Biochemist: The target is an IrrE N-terminal-like domain-containing protein from Bifidobacterium, and the chain shown may be only one domain of it. The binder is a 94-residue minibinder.
Target sequence: MGGVAFGAFYNGEGDPTTTEDMLIETAQRFCDLRERRLGNGLQGVYIRDKHLILLDTRLRGVQLRCVLAHEISHARHMDAGCRVDKWVERRADQEAAMMLVDPMEYAYAEAVYDGNVMGMARELNVLPWVISAYRERLHDDPNLIVQ
Starting design: MYKEKVMDIFASILLKFLKNNKISWEEFDELYDYVEEKVDKMSEDELEDALKILRSKEFQKAVARIEKSSEKNKEEVAELVISAIYGSRFLRKR

Folding the sequences together gives this model.
Amino acid sequence: MGGVAFGAFYNGEGDPTTTEDMLIETAQRFCDLRERRLGNGLQGVYIRDKHLILLDTRLRGVQLRCVLAHEISHARHMDAGCRVDKWVERRADQEAAMMLVDPMEYAYAEAVYDGNVMGMARELNVLPWVISAYRERLHDDPNLIVQ
Amino acid sequence: MYKEKVMDIFASILLKFLKNNKISWEEFDELYDYVEEKVDKMSEDELEDALKILRSKEFQKAVARIEKSSEKNKEEVAELVISAIYGSRFLRKR
């Protein structure tokens, strides 16, 4: 049966630099990864025809890790960036959450923070939307919590 | 202040042309470096003028025209960039 699922990075023991390095290495297995200013509030983009992920040069810390994980999902699926497809974006958010969030740490944080998304996000070192996406994934497939 | 806004608009435009295959990655990289260098050296007055051009309806029509073209046209993209950096003196004929 296999070990850790492809793209899971929470075993870095909470060290954001180690997680970031693992995400970069994973992205580079699928495509080129470059940093450029993107403009108009855009933080990241995957361009299938160019085999390329671009990240905005202003991304730092938790924003960088979360945006990169989202773009890795697009690269894995070779998503066409020309169409707005909320199901594809929802999948990318959920796959990013699966890459970044340890199920045991999630359960602990949910108990300690009484389900408060902002508190949990701070505890788990992710953006709030990652917590929401993780929660949606569990709701869609409750068997994921059985490890 | 104006530097960030001007650079954001140029970056957005160049990315749009890259995604729509109007320029190649190498052409994007070259134009991006050119824009970054010029914008970094521009005075606040020059940046304010550039921002006014970049937001103008005439400039937006030129962007849209290039987007609708069926072929790559790095020369038109370069001319568009240069016209915004150096002001309207190159656009007066239109």
How does the starting design sit?

Structural biologist: Its first two helices cover a patch of target strands and loops that is rich in arginine. From helix 1, binder Glu4 forms a salt bridge with target Arg37, and binder Asp8 does so with both Arg37 and Arg58. Met7 and Ala11 pack nearby, Ser12 hydrogen-bonds to target Asn40, and Leu15, Leu18 and Lys19 reach Leu38, Val45, Ile47 and Lys50. From helix 2, binder Trp25 covers target Arg34, Leu52 and Leu54, while Phe28, Asp29 and Tyr32 gather around Arg36. All of this, structures and outcomes alike, comes from a structure prediction model; nobody has measured binding.

Biochemist: Trial 1 is Asp8Thr, in helix 1. What happens?

Structural biologist: The variant is less likely to bind, by the model, so the starting design remains the running best. Asp8 bridges target Arg37 and Arg58 and packs on Gly39. With Thr8 the model settles on no reliable pose, so there are no new contacts to read. A likely reason is charge: neutral threonine cannot form a salt bridge with an arginine.

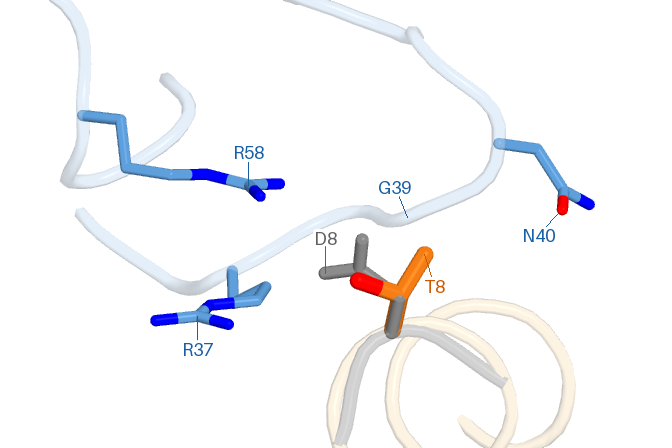
Asp8Thr laid onto the earlier design's pose, near target Arg37, Gly39, Asn40 and Arg58, with the old side chain gray, the new one orange and the target's residues blue. Throughout, dashed lines are the polar contacts of just the one model drawn; some don't hold up in repeat predictions, and the text doesn't count them.

Biochemist: Trial 2 combines Glu4Arg + Leu18Met + Asp29Leu: two positions in helix 1 and one in helix 2.

Structural biologist: Predicted affinity falls, and the running best stands. Glu4 had its salt bridge with target Arg37, Leu18 its packing on Lys50, and Asp29 its salt bridge with Arg36. The new pose is too uncertain to show what replaces them. Losing two acids beside arginines probably hurts, but the trial cannot divide the blame among the three mutations.

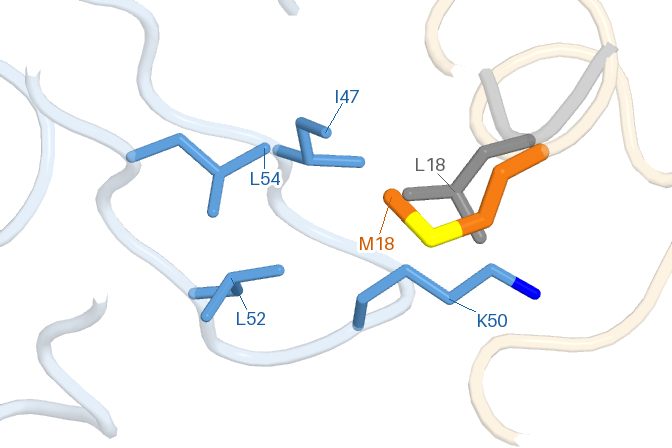
Leu18Met laid onto the earlier design's pose, near target Ile47, Lys50, Leu52 and Leu54.

Biochemist: Trial 3 is Trp25Asp, at the start of the helix 2 contacts.

Structural biologist: It scores below the running best, which is kept. Trp25 lies over target Arg34, Leu52 and Leu54; Asp25 yields no dependable pose. The plausible reason is that a small, charged side chain cannot replace a broad aromatic one against two leucines.

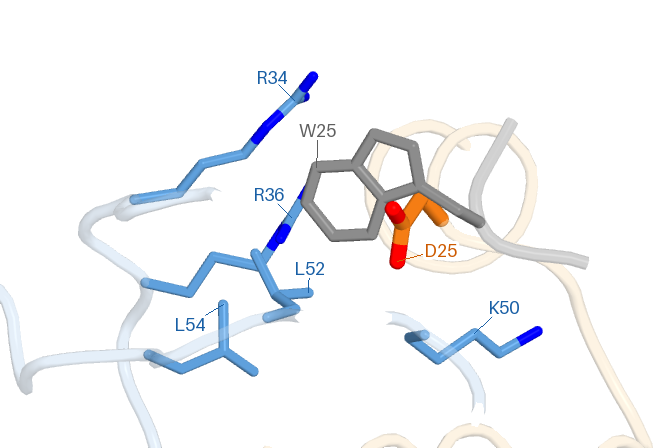
Trp25Asp, with target Arg34, Arg36, Lys50, Leu52 and Leu54.

Biochemist: Trial 4 returns to position 8 with Asp8Glu, which keeps the negative charge.

Structural biologist: The modelled interaction gets weaker, and the running best is unchanged. Asp8 holds target Arg37 and Arg58 and touches Gly39, whereas Glu8 leaves the model without a trustworthy placement. Since the charge is the same, the longer side chain may simply fit less well here.

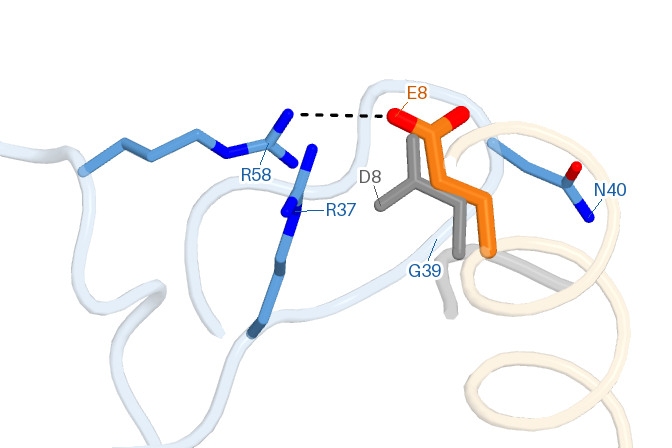
Asp8Glu, with target Arg37, Gly39, Asn40 and Arg58.

Biochemist: Trial 5 is Glu4Asp, one helical turn earlier, again trading one acid for the other.

Structural biologist: This one is more likely to bind, by the model, and becomes the running best. Asp4 keeps the salt bridge with target Arg37, and its backbone now also hydrogen-bonds to that residue. The shorter acid perhaps lets the helix come closer at this point.

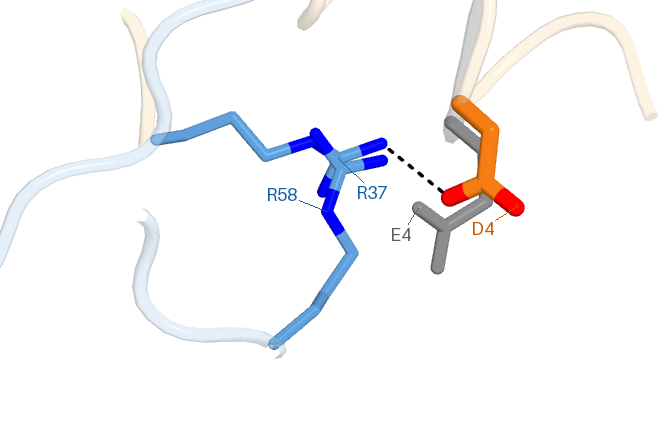
Glu4Asp, with target Arg37 and Arg58.

Biochemist: Trial 6 puts Ala11Ile into that new running best, in the middle of helix 1.

Structural biologist: It scores below the running best and is not carried forward. Ile11 still packs on target Arg37 and Leu38, as Ala11 did, but the neighbors suffer: Met7 loses Arg37, Asp8 loses its bridge to Arg58, and Leu15 loses Val45. Binder Asp33 gains a salt bridge with Arg36, without rescuing the prediction. The added bulk probably pushes good contacts out of place.

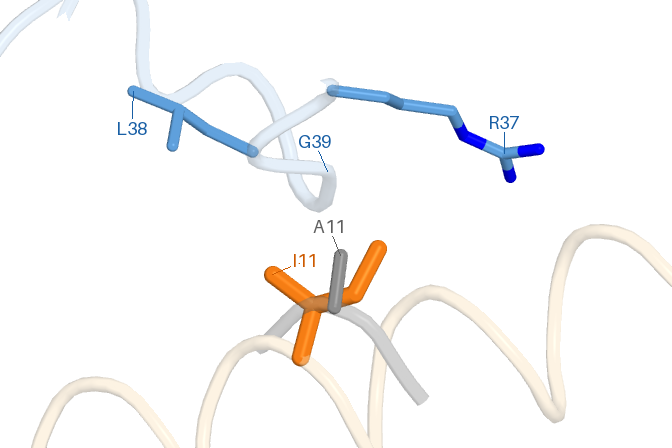
Ala11Ile, with target Arg37, Leu38 and Gly39.

Biochemist: Trial 7 groups Asp8Thr + Ser24Thr + Phe28Tyr. Ser24 is in the loop before helix 2 and has no steady target contact.

Structural biologist: Predicted affinity falls a long way, and the running best stays. Asp8 had its arginine bridges and Phe28 its packing on target Arg36; the variant has no pose firm enough to compare. Loss of the charge at position 8 is a reasonable suspect, given Trial 1, but the group does not isolate it.

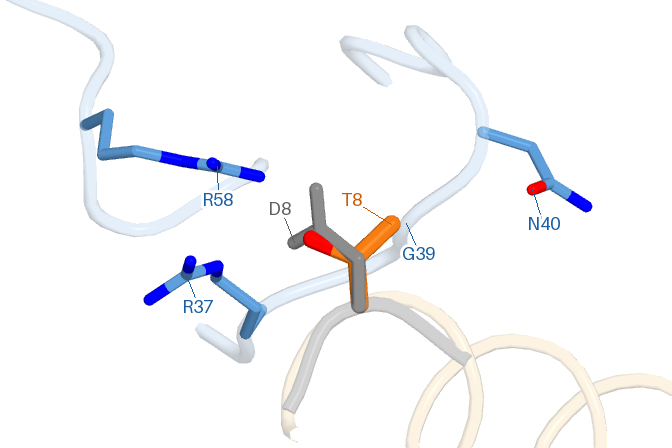
Asp8Thr laid onto the earlier design's pose, near target Arg37, Gly39, Asn40 and Arg58.

Biochemist: Trial 8 is Asp8Thr + Ser12Gly + Leu18Ile, all in helix 1.

Structural biologist: The score is about level with the running best, so nothing is carried forward. The binder, however, is modelled in a different place. Thr8 now packs on target Ala107 and Ala111, Gly12 is only marginally near Tyr108, and Ile18 has no steady contact. The former contacts with Arg37, Arg58, Gly39, Asn40, Ile47 and Lys50 are gone from these positions. This says little about how the mutations would behave at the original site.

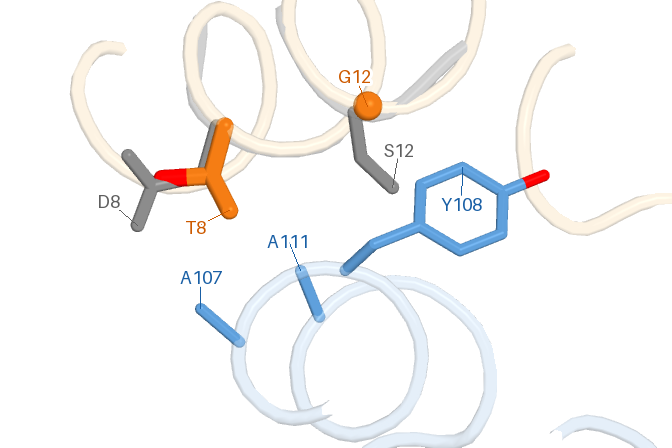
Asp8Thr + Ser12Gly, with the old binder laid onto the new pose, near target Ala107, Tyr108 and Ala111.

Biochemist: Trial 9 is Val77Ile, in helix 5.

Structural biologist: The model sees essentially no difference, and the running best is retained. Neither Val77 nor Ile77 has a steady target contact. Asp4 picks up some packing on target Arg37, with no visible benefit. A small change in size this far from the interface would be expected to matter little.

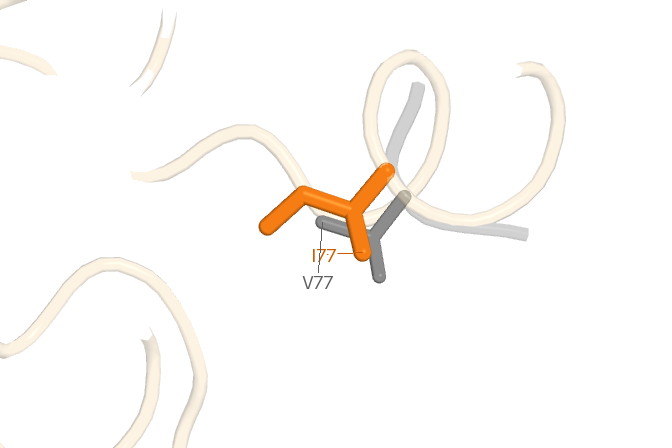
Val77Ile, where no target residue is close enough to be drawn.

Biochemist: Trial 10 joins Lys3Arg + Phe28Tyr + Glu75Asp, in helices 1, 2 and 5.

Structural biologist: The modelled interaction gets stronger, and all three mutations enter the running best. Only position 28 has a steady target contact, and it looks alike before and after: Phe28 and Tyr28 both pack on target Arg36. The contacts therefore don't explain the gain, and no single mutation can claim it.

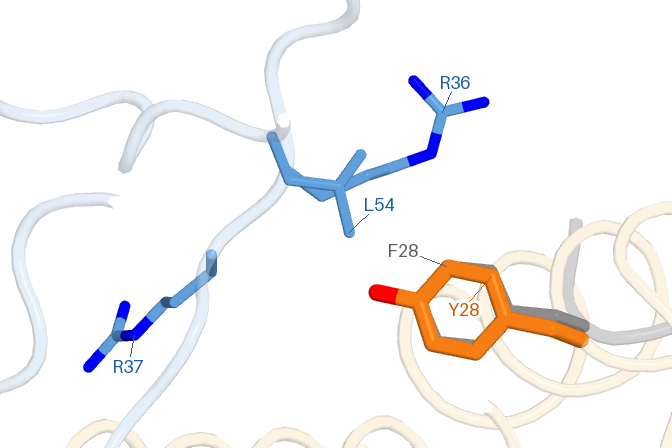
Phe28Tyr, with target Arg36, Arg37 and Leu54.

Biochemist: Trial 11 tests Leu18Trp + Asn20Ile + Ile23Glu, around the end of helix 1 and the following loop.

Structural biologist: It is less likely to bind than the running best, by the model, and is set aside. Trp18 keeps target Ile47 and Lys50, adds Leu52, and gains a backbone hydrogen bond to Lys50; Glu23 gains one too. Position 20 touches nothing steadily in either version. Elsewhere, Leu15 and Lys19 both lose Val45, and Arg3 comes near Arg37, placing like charges together. The large tryptophan may cost more in its surroundings than it adds, though the three mutations cannot be separated.

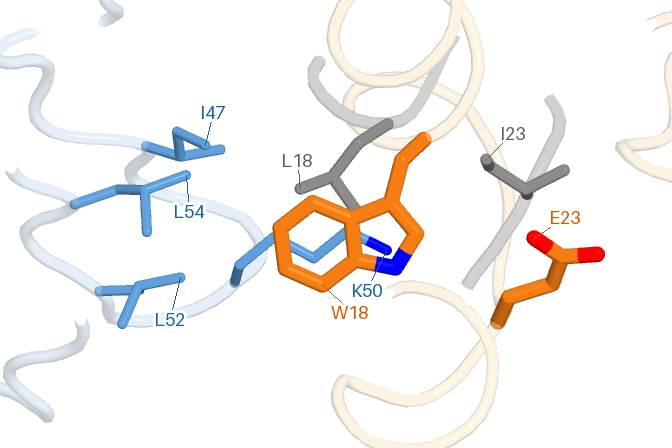
Leu18Trp + Ile23Glu, with target Ile47, Lys50, Leu52 and Leu54.

Biochemist: Trial 12 is Met7Ala, in helix 1.

Structural biologist: Predicted affinity rises, and Ala7 joins the running best. Met7 packs on target Arg37, and so does the much smaller Ala7. The listed contacts give no clear reason for the improvement.

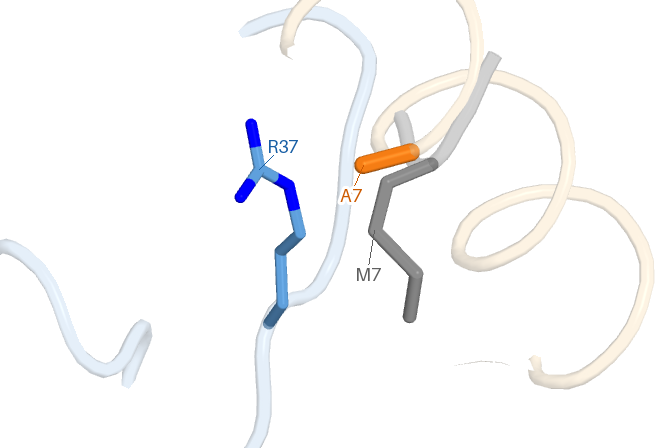
Met7Ala, with target Arg37.

Biochemist: Trial 13 is Asp8Gly + Ser12Thr + Leu18Phe, along helix 1.

Structural biologist: It scores far below the running best, which holds. Gly8 loses both salt bridges and only grazes target Arg37, Gly39 and Asn40. Ser12 had a backbone hydrogen bond with Leu38 and another to Asn40; Thr12 keeps neither. Phe18 does add Ile47 and Leu52 to Lys50, while Leu15 loses Val45 and Asn21 its hydrogen bond to Asp49. The extra aromatic packing evidently doesn't make up for the lost polar contacts, whichever mutation is most at fault.

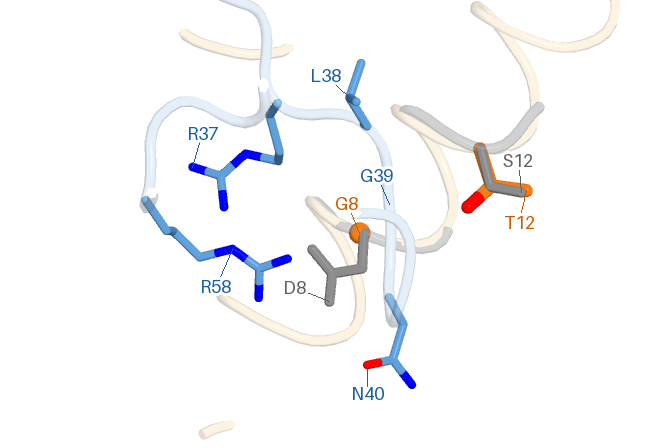
Asp8Gly + Ser12Thr, with target Arg37, Leu38, Gly39, Asn40 and Arg58.

Biochemist: Trial 14 is Asp8Phe alone.

Structural biologist: The modelled interaction becomes much weaker, and the running best is kept. Asp8's bridges to target Arg37 and Arg58 have no counterpart, since Phe8 gives no convincing pose. A bulky, uncharged ring is probably a poor substitute for a small acid between arginines.

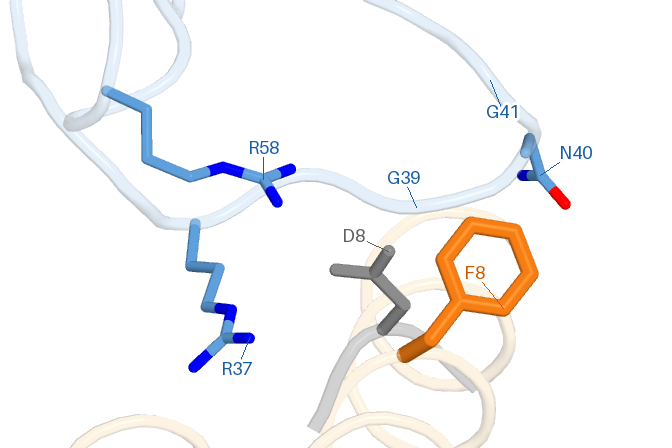
Asp8Phe, with target Arg37, Gly39, Asn40, Gly41 and Arg58.

Biochemist: Trial 15 is Ala7Met + Asp8Thr + Trp25Glu, across helices 1 and 2.

Structural biologist: Predicted affinity drops sharply, and the running best is unchanged. Ala7 packs on target Arg37, Asp8 bridges Arg37 and Arg58, and Trp25 covers Arg34, Arg36, Leu52 and Leu54. None of these can be traced in the variant, whose pose is unreliable. Losing both an acid and a large aromatic fits the drop, but their shares are unknown.

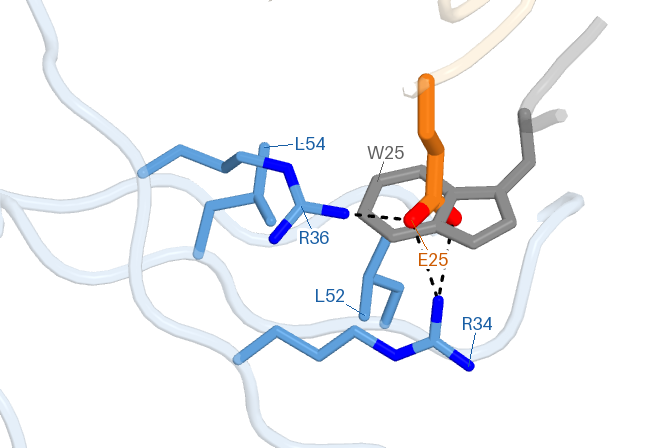
Trp25Glu, with target Arg34, Arg36, Leu52 and Leu54.

Biochemist: Which design is the overall best, then?

Structural biologist: The one from Trial 12, carrying Lys3Arg, Glu4Asp, Met7Ala, Phe28Tyr and Glu75Asp. By the model, it scores far above the starting design.
Final design: MYRDKVADIFASILLKFLKNNKISWEEYDELYDYVEEKVDKMSEDELEDALKILRSKEFQKAVARIEKSSEKNKDEVAELVISAIYGSRFLRKR

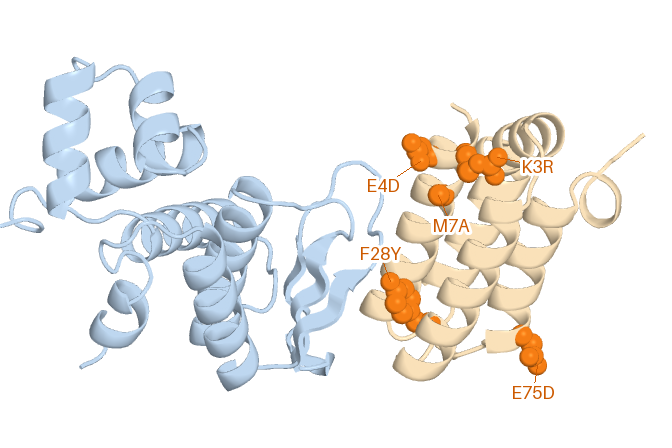
The whole final complex, target pale blue and binder pale orange, with the side chains that differ from the start as orange spheres.

Biochemist: What does this target want from a binder?

Structural biologist: The predictions favor short acids facing its arginines. Position 8 is the clearest case: aspartate bridges target Arg37 and Arg58, and threonine, glutamate and phenylalanine each score lower when tried alone. At position 4, aspartate is preferred to glutamate against Arg37. Asp29 plays a similar part with Arg36, though its loss is tested only within a group.

Biochemist: And the uncharged positions?

Structural biologist: Position 25 favors a broad aromatic over target Leu52 and Leu54; aspartate alone weakens the prediction, and glutamate fails in company. Small residues suit the helix 1 face: alanine beats isoleucine at 11 and methionine at 7, the latter for no visible reason. Position 28 accepts an aromatic on Arg36, but whether tyrosine itself helps is unsettled. Ser12 offers hydrogen bonds to Leu38 and Asn40, and Leu18 packs on Lys50; their replacements are tested only in groups, so those preferences stay tentative.

Biochemist: What is best avoided?

Structural biologist: The predictions disfavor removing or lengthening the acid at 8, adding bulk at 11, and putting an acid at 25. They also warn against counting contacts alone: larger side chains at 18 touch more of the target, yet the groups containing them still score lower.